A glutamate on a helix of the target, a DUF1840 domain-containing protein from Burkholderiaceae, meets a histidine, a tyrosine and an arginine from CDR2 of the starting nanobody. Beside it lies a hydrophobic patch of leucine and isoleucine, and CDR3 reaches across this to a charged loop. All structures and outcomes here come from computation, and none has been measured.

Target: MIHQFQTKNAAPVIMLDDLTHRIFNAIGRPFENQGIFLPEQIPGYIERLQAAINAEQNSATSSSASDDDDQSAGLSPLGRRAYPFLELLRRAQESQEPVIWGT

Starting binder: QLQLQESGPGLVKPSETLSLTCTVSGGSVSNSNYLWGWIRQPPGKGLEWIGHIYSSGRPRYNPSLENRVTISVDTSKNQFSLKLSSVTAADTAVYYCARIALEPEPGHDALVRGQGTLVTVSS

Folding the sequences together gives this model.
Amino acid sequence: MIHQFQTKNAAPVIMLDDLTHRIFNAIGRPFENQGIFLPEQIPGYIERLQAAINAEQNSATSSSASDDDDQSAGLSPLGRRAYPFLELLRRAQESQEPVIWGT
Amino acid sequence: QLQLQESGPGLVKPSETLSLTCTVSGGSVSNSNYLWGWIRQPPGKGLEWIGHIYSSGRPRYNPSLENRVTISVDTSKNQFSLKLSSVTAADTAVYYCARIALEPEPGHDALVRGQGTLVTVSS
Repeated sequence: MIHQFQTKNAAPVIMLDDLTHRIFNAIGRPFENQGIFLPEQIPGYIERLQAAINAEQNSATSSSASDDDDQSAGLSPLGRRAYPFLELLRRAQESQEPVIWGT
Repeated sequence: QLQLQESGPGLVKPSETLSLTCTVSGGSVSNSNYLWGWIRQPPGKGLEWIGHIYSSGRPRYNPSLENRVTISVDTSKNQFSLKLSSVTAADTAVYYCARIALEPEPGHDALVRGQGTLVTVSS
């Protein structure tokens, strides 16, 4: 199952169920097939998503013995997969627009 | 059971004011757990948030429309309304009213919207 998230003046972000549920769990928001992030909620969701990405990176970095950590920026799997969605949220925050999804 | 029903003219002339009412049944517009909002979908385009209003009567509008938009609540009729002034053909869309949970919770609908009503702006 795929979900399309959109805000005014930005390209939509399309995500599969597994990534969608991981992101919604990270921000503490129950997922439904139709919904909206209000402009006033978006800054908090950005903070929570970034915090979850940072926490995963820190854990992965602690477990790694590789030199490549410093050069590759140590991006977590969540950070790489969620980047388009995080960017969508940042664009919506800048424009004071909601993010809307649903069929 | 909660239901939202849009009503109002389906045809509005350019430069006039588009006026819609949402009638709420199975719930109360005074419930402080919810916001009451309007969204629209122009033909062939994505959804656009128009604005919403708290149960207290405080509105928040999409900045691109805020000069032309008024959202209000009539608690005695259990309704809330949209007025969009100075309309053009760009305002032709399906308009939906919505109830939005202030604090989304598992197992509860965070967004409930009406069936929608087409409003055409044409001379």

Numbering runs sequentially along each chain and follows no antibody scheme. Every change is made in the binder, on the best design so far, called the incumbent.

## Trial 1: Position 110

If the binder is given Ala110Asp, it is predicted to bind about as well as before. This CDR3 alanine hydrogen-bonds through its backbone to target Glu32. Aspartate instead forms a salt bridge with target Arg29 and rests against Gly35. Elsewhere, binder His52 gains contact with target Leu38, while binder Ser64 loses its hydrogen bond to target Lys8. The gains and losses appear to cancel, and the start remains the incumbent.

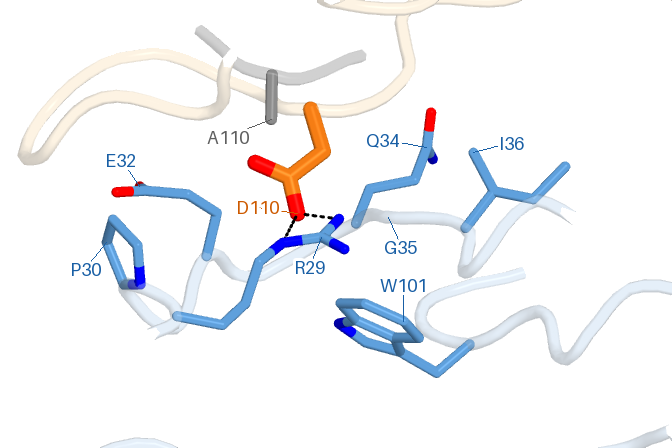
Ala110Asp, with the old side chain in gray, the new one in orange, and target residues including Arg29, Glu32 and Gly35 in blue. Dashes in these pictures mark polar contacts in a single prediction; some don't hold up in repeat predictions, and the text doesn't count them.

## Trial 2: Positions 52 and 104

His52Met/Pro104Gln renders the binder less sticky in the prediction. In the incumbent, CDR2's His52 hydrogen-bonds to target Glu40, the helix glutamate, and CDR3's Pro104 lies against target Arg29. Methionine cannot donate that bond, and glutamine lacks proline's rigidity. Either could matter, but the variant cannot be placed reliably on the target, so its contacts are unknown.

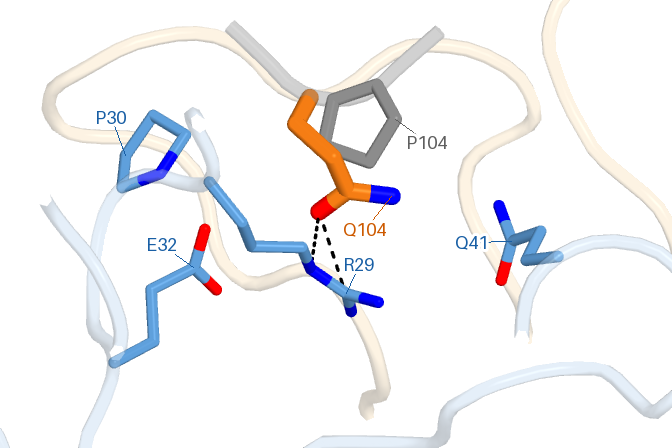
Pro104Gln with target Arg29, Pro30, Glu32 and Gln41.

## Trial 3: Position 110

Ala110Asn against the incumbent is a tie in predicted binding. The backbone bond to target Glu32 gives way to hydrogen bonds with target Arg29 and the backbone of Ile36. An amide suits these partners, but it must shed water to reach them, which may offset the benefit. Alanine stays.

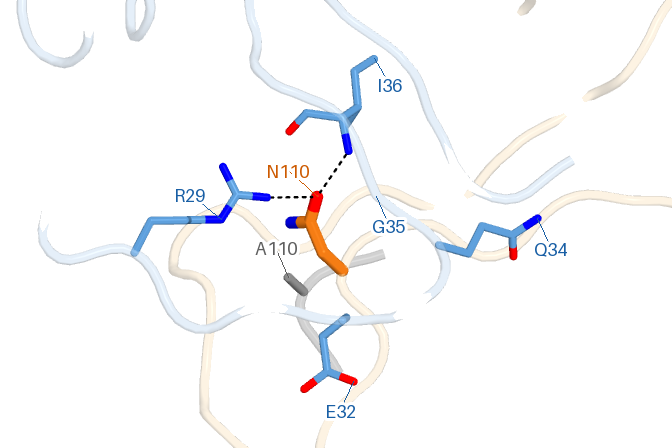
Ala110Asn with target Arg29, Glu32 and Ile36.

## Trial 4: Positions 60 and 104

With Arg60His/Pro104Tyr, predicted binding suffers. CDR2's Arg60 forms a salt bridge with target Glu40, which a shorter, mostly neutral histidine is unlikely to reproduce. Tyrosine also replaces the compact proline beside target Arg29. The modelled complex is too uncertain to show new contacts, and neither change can be blamed alone.

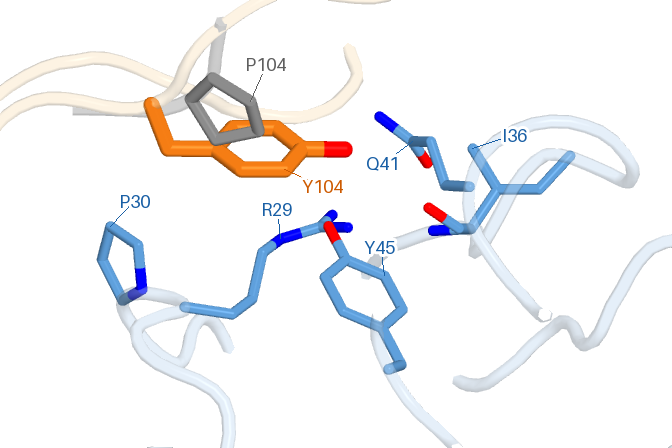
Pro104Tyr, with the variant laid onto the earlier design's pose, near target Arg29, Pro30 and Tyr45.

## Trial 5: Positions 54 and 60

The Tyr54Phe/Arg60Tyr variant has lower predicted affinity than the incumbent. Both original side chains engage target Glu40, Tyr54 by a hydrogen bond and Arg60 by a salt bridge. Removing the hydroxyl and the positive charge together may leave that carboxylate short of partners, although no dependable model of the complex is available to confirm it.

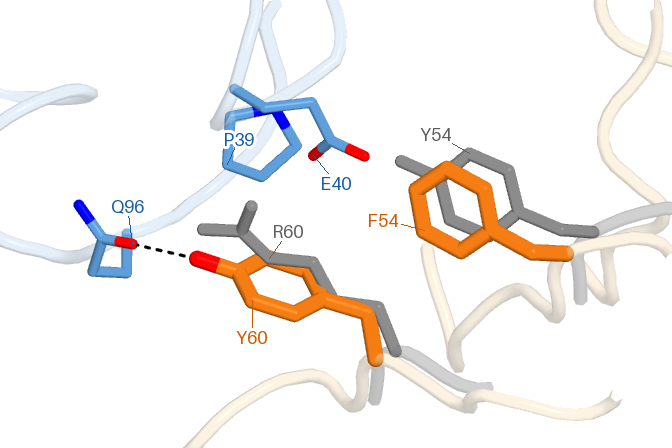
Tyr54Phe/Arg60Tyr with target Pro39, Glu40 and Gln96.

## Trial 6: Positions 54 and 110

When Tyr54Leu/Ala110Ser is applied, binding is expected to stay about the same. Leucine gives up the hydrogen bond to target Glu40 and finds no lasting partner. Where alanine offered a backbone bond to target Glu32, serine hydrogen-bonds to target Arg29 and Glu32 and to the backbones of Gln34 and Ile36.

Binder Asp109 also leaves the like charge of target Glu32 and engages Gln34. A gain in CDR3 may therefore be masking a loss in CDR2. Neither change is kept.

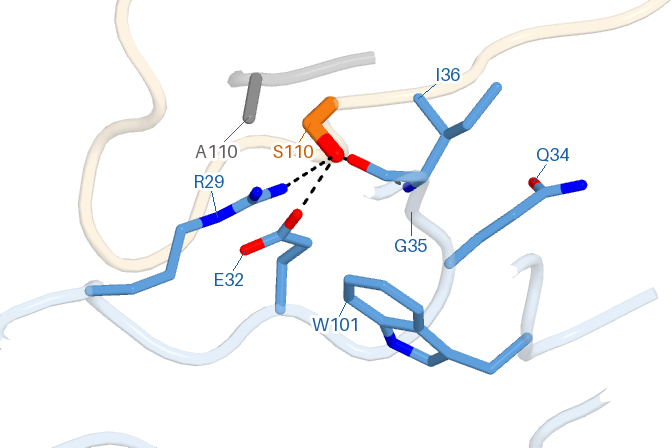
Ala110Ser with target Arg29, Glu32, Gln34 and Ile36.

## Trial 7: Positions 35 and 109

Given Leu35Ala/Asp109Glu, the binder is predicted to bind far better. CDR1's Leu35 presses against target Leu38, which alanine only grazes. Asp109 holds its negative charge close to target Glu32, whereas the longer glutamate makes only marginal contact. Binder His52 now settles against target Leu38, and binder Leu102 gains a backbone hydrogen bond to target Gln41.

Less crowding, less repulsion or both may let the binder seat more closely, but the trial cannot separate the changes. Both enter the new incumbent.

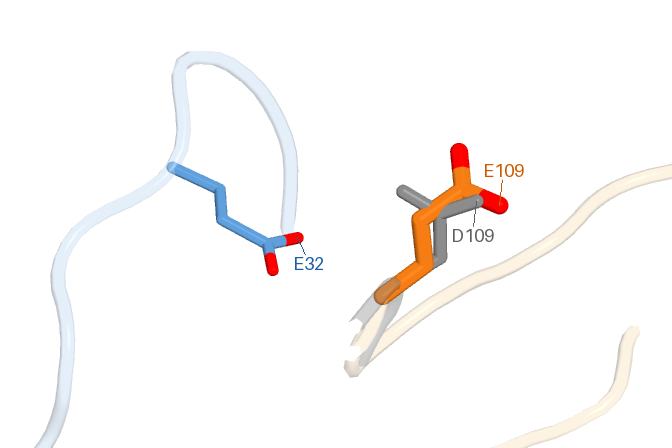
Asp109Glu with target Glu32.

## Trial 8: Position 104

Pro104Tyr makes the modelled binder far less sticky. Proline's contact with target Arg29 is replaced by tyrosine's with Pro30, and binder Pro106 loses its own hold on that target proline. The large ring seems to displace a neighbor from a useful position.

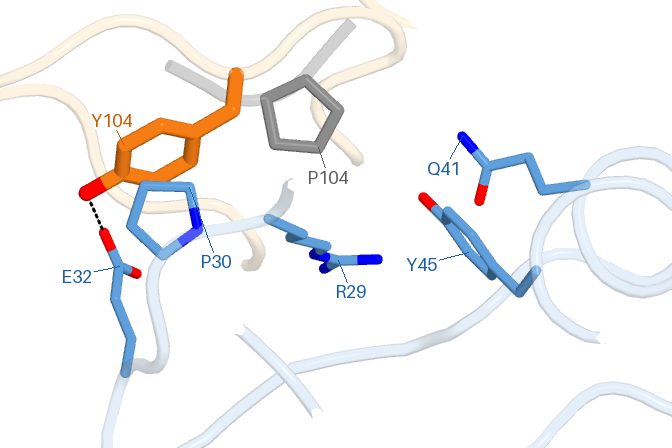
Pro104Tyr with target Arg29, Pro30 and Tyr45.

## Trial 9: Position 104

Between Pro104Thr and the incumbent, the predicted advantage goes to the incumbent. Threonine lies against target Arg29 just as proline does, so the contacts do not explain the loss. Proline's ring restricts the backbone and may hold CDR3 in a shape that fits, which would also agree with the glutamine and tyrosine results.

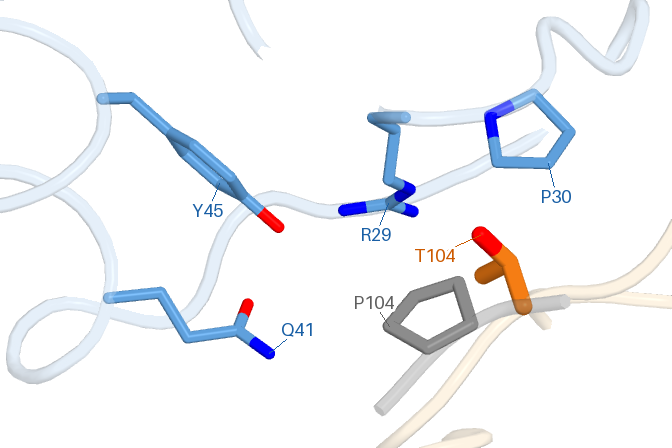
Pro104Thr with target Arg29, Pro30, Gln41 and Tyr45.

## Trial 10: Positions 102 and 106

Under Leu102Ile/Pro106Met, computed binding suffers badly. Position 102 keeps its backbone hydrogen bond to target Gln41, but methionine only brushes target Pro30, against which Pro106 sat snugly. That points toward the lost proline, although isoleucine branches close to the backbone and could also strain the loop.

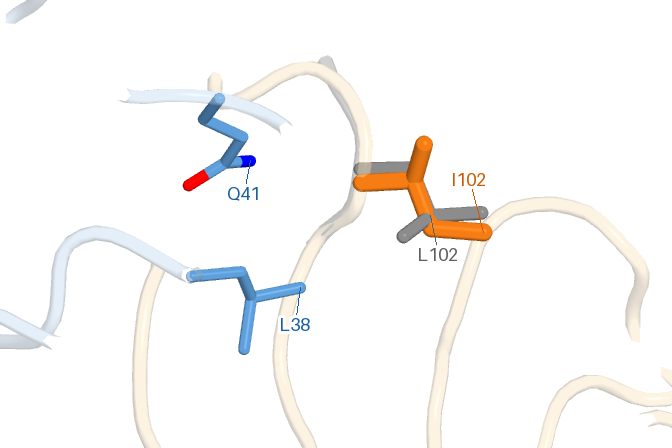
Leu102Ile with target Leu38 and Gln41.

## Trial 11: Position 105

The Glu105Asp variant shows lower computed affinity than the incumbent. Both acids make only glancing contact with target Pro30, so the contacts offer no explanation. Aspartate draws the charge nearer the backbone and might disturb this stretch of CDR3, which runs between prolines.

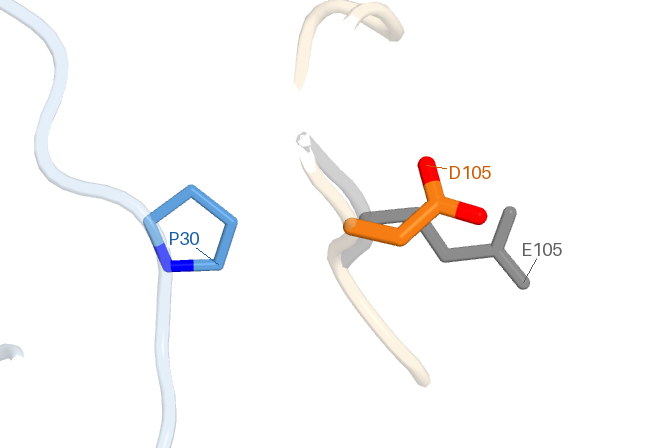
Glu105Asp with target Pro30.

## Trial 12: Positions 105 and 108

Once Glu105Asp/His108Thr is applied, the hold on the target is expected to weaken. Before and after, position 105 skims target Pro30 and position 108 skims target Glu32. Since Glu105Asp is unfavorable alone, it could account for the result, and there is no sign that threonine rescues it.

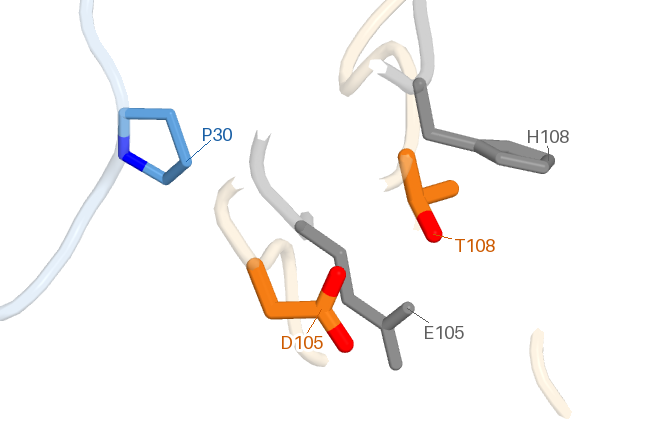
Glu105Asp/His108Thr with target Pro30.

## Trial 13: Positions 102 and 106

If the binder receives Leu102Tyr/Pro106Val, it is predicted to bind far worse. The incumbent uses these positions for a backbone bond to target Gln41 and for packing against target Pro30, while the variant has no trustworthy placement. As in trial 10, a large loss accompanies the removal of Pro106, but again position 102 changes with it.

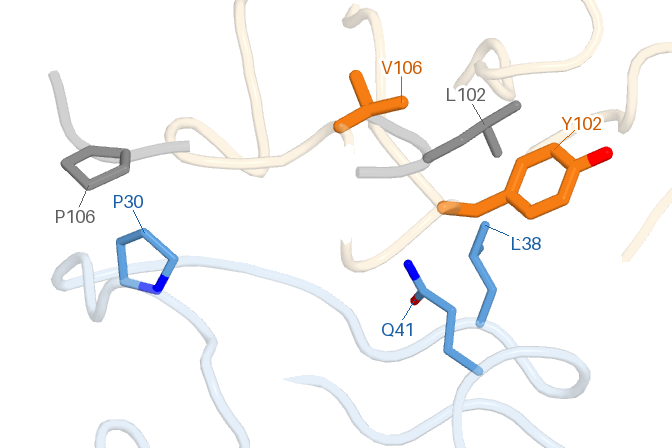
Leu102Tyr/Pro106Val with target Pro30, Leu38 and Gln41.

## Trial 14: Position 60

Arg60Tyr renders the binder stickier in the model. The salt bridge with target Glu40 is replaced by an aromatic ring lying against that residue, and binder Tyr54 closes in on it too. Binder Gly107 gains a backbone hydrogen bond to target Glu32, as binder Ala110 trades its own for packing. In the framework, Leu47 loses contact with target Ile100, and Ser64 its bond to target Lys8.

Close packing can apparently stand in for charge pairing here, though the wider shifts may contribute. The same change fared worse in trial 5, alongside Tyr54Phe and on the starting design, so context seems to matter. Tyr60 is carried forward.

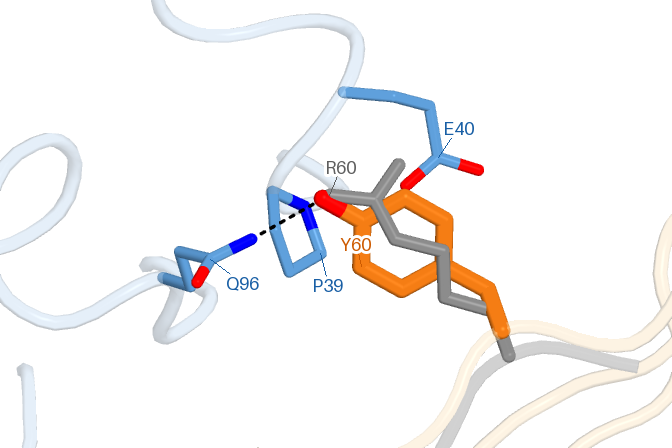
Arg60Tyr with target Pro39, Glu40 and Gln96.

## Trial 15: Positions 100 and 107

Ile100Leu/Gly107Arg against the incumbent leaves the incumbent with a large predicted advantage. Binder Ile100 covers the hydrophobic patch of target Ile36 and Leu38, and Gly107 bonds through its backbone to target Glu32. Leucine alters the shape offered to the patch, while arginine adds bulk and limits backbone freedom. The variant's position on the target is unresolved, so either could be responsible.

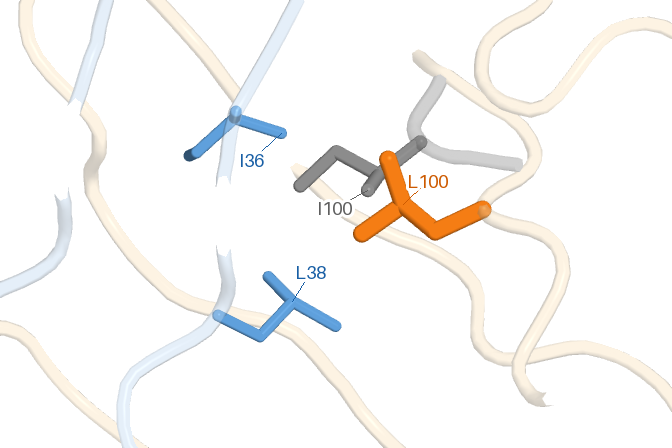
Ile100Leu with target Ile36 and Leu38.

## Trial 16: Positions 52 and 111

With His52Phe/Leu111Asn, predicted binding falls sharply. Binder His52 both touches target Leu38 and hydrogen-bonds to Glu40, and phenylalanine could supply only the packing. CDR3's Leu111 lies over target Gln34 and Gly35, where asparagine would offer less nonpolar surface. These are inferences from the incumbent, since the variant yields no reliable complex.

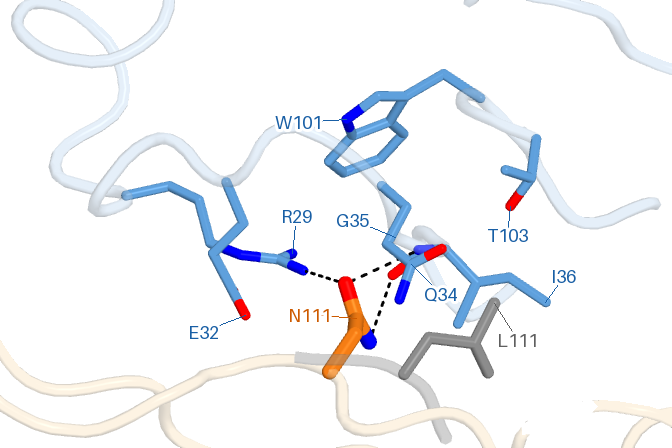
Leu111Asn with target Gln34, Gly35 and Ile36.

## Trial 17: Position 107

The Gly107Leu variant has lower modelled affinity than the incumbent. Glycine's backbone hydrogen bond to target Glu32 disappears, and leucine scarcely reaches that residue. Glycine may permit a turn that larger residues resist, which would also fit the arginine variant in trial 15.

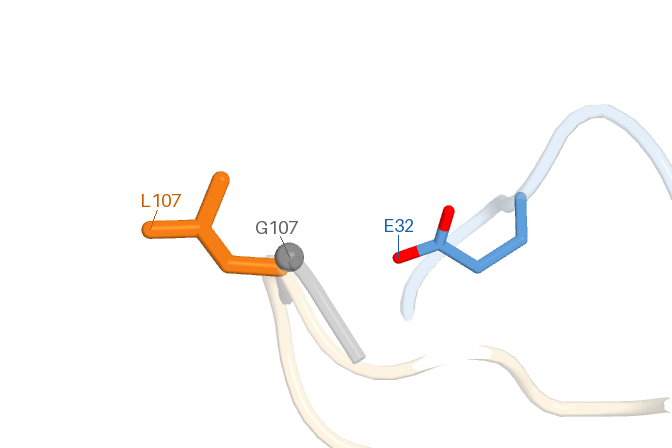
Gly107Leu with target Glu32.

## Trial 18: Positions 102 and 111

When Leu102His/Leu111Phe is applied, binding is expected to strengthen. Histidine preserves the backbone bond to target Gln41. Phenylalanine keeps leucine's contacts with target Gln34 and Gly35 and extends to Ile36, plausibly because a flat ring fits well over a strand where glycine leaves room.

Binder Ala101 gains a backbone bond to target Gln41, and binder Ser64 recovers its bond to target Lys8. The backbone bond to target Glu32 passes from binder Gly107 back to Ala110, which gives up its packing there. Neither change is tested alone, and both join the incumbent.

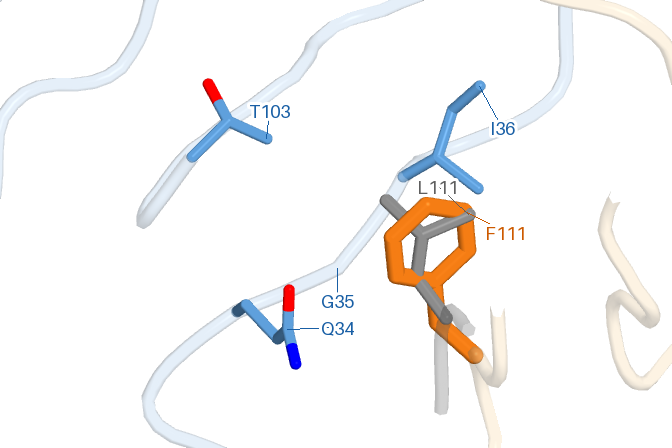
Leu111Phe with target Gln34, Gly35, Ile36 and Thr103.

## Trial 19: Position 60

If the binder is given Tyr60Arg, its predicted binding is much the same. Arginine lies against target Glu40 as tyrosine does, restores the salt bridge and adds a hydrogen bond to target Gln96. These extra bonds bring no clear gain, yet tyrosine's earlier edge is absent too, suggesting that it depends on the rest of the interface. Tyr60 stays.

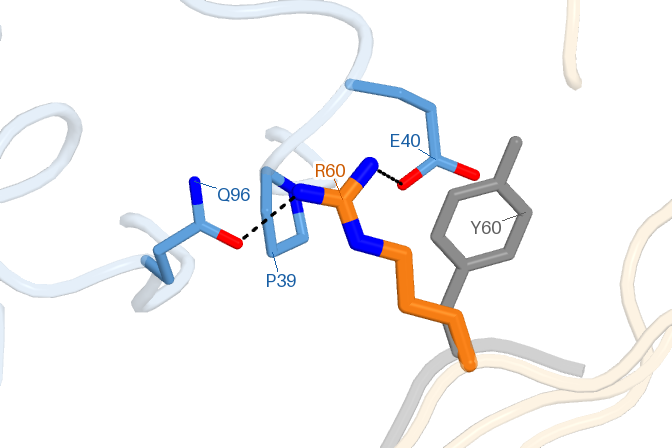
Tyr60Arg with target Pro39, Glu40 and Gln96.

## The resulting design

The best design is that of trial 18. It carries Leu35Ala/Arg60Tyr/Leu102His/Asp109Glu/Leu111Phe and is predicted to bind far better than the start, with a confidently modelled interface.

Final binder: QLQLQESGPGLVKPSETLSLTCTVSGGSVSNSNYAWGWIRQPPGKGLEWIGHIYSSGRPYYNPSLENRVTISVDTSKNQFSLKLSSVTAADTAVYYCARIAHEPEPGHEAFVRGQGTLVTVSS

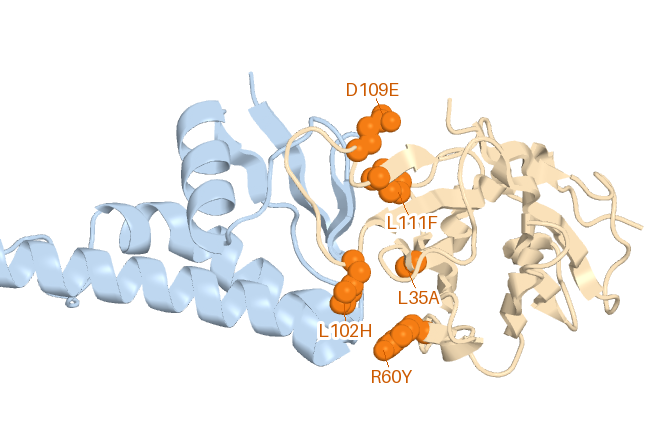
The whole final complex, with the target in pale blue, the binder in pale orange and the side chains that differ from the start as orange spheres.

## What this target wants

The predictions favor surrounding target Glu40 with hydrogen-bond donors and close packing, supplied by binder His52, Tyr54 and either tyrosine or arginine at 60. For the target surface from Gln34 to Leu38, they favor nonpolar cover from binder Ile100 and Phe111, the latter tested only with His102. They also favor a small residue at binder position 35 paired with glutamate at 109.

Much of CDR3's role appears to rest on shape. Binder positions 101 and 102 make backbone bonds to target Gln41, and position 110, which tolerates small polar side chains, makes one to target Glu32. Binder Pro104 and Pro106 meet target Arg29 and Pro30. The framework completes the site: Glu48 and Ser64 engage target Lys8, Leu47 meets target Ile100 and Thr103, and Trp49 lies against target Pro39 and Pro98.

In the binder, the predictions disfavor replacing Pro104, shortening Glu105 or adding bulk at Gly107. On the weaker evidence of paired changes, they also disfavor replacing His52, Ile100 or Pro106, or making position 111 small and polar. Extra polar contacts alone bring no dependable predicted gain, and the favored designs keep CDR3's prolines and glycine while fitting closely around the target's glutamate and the neighboring strand.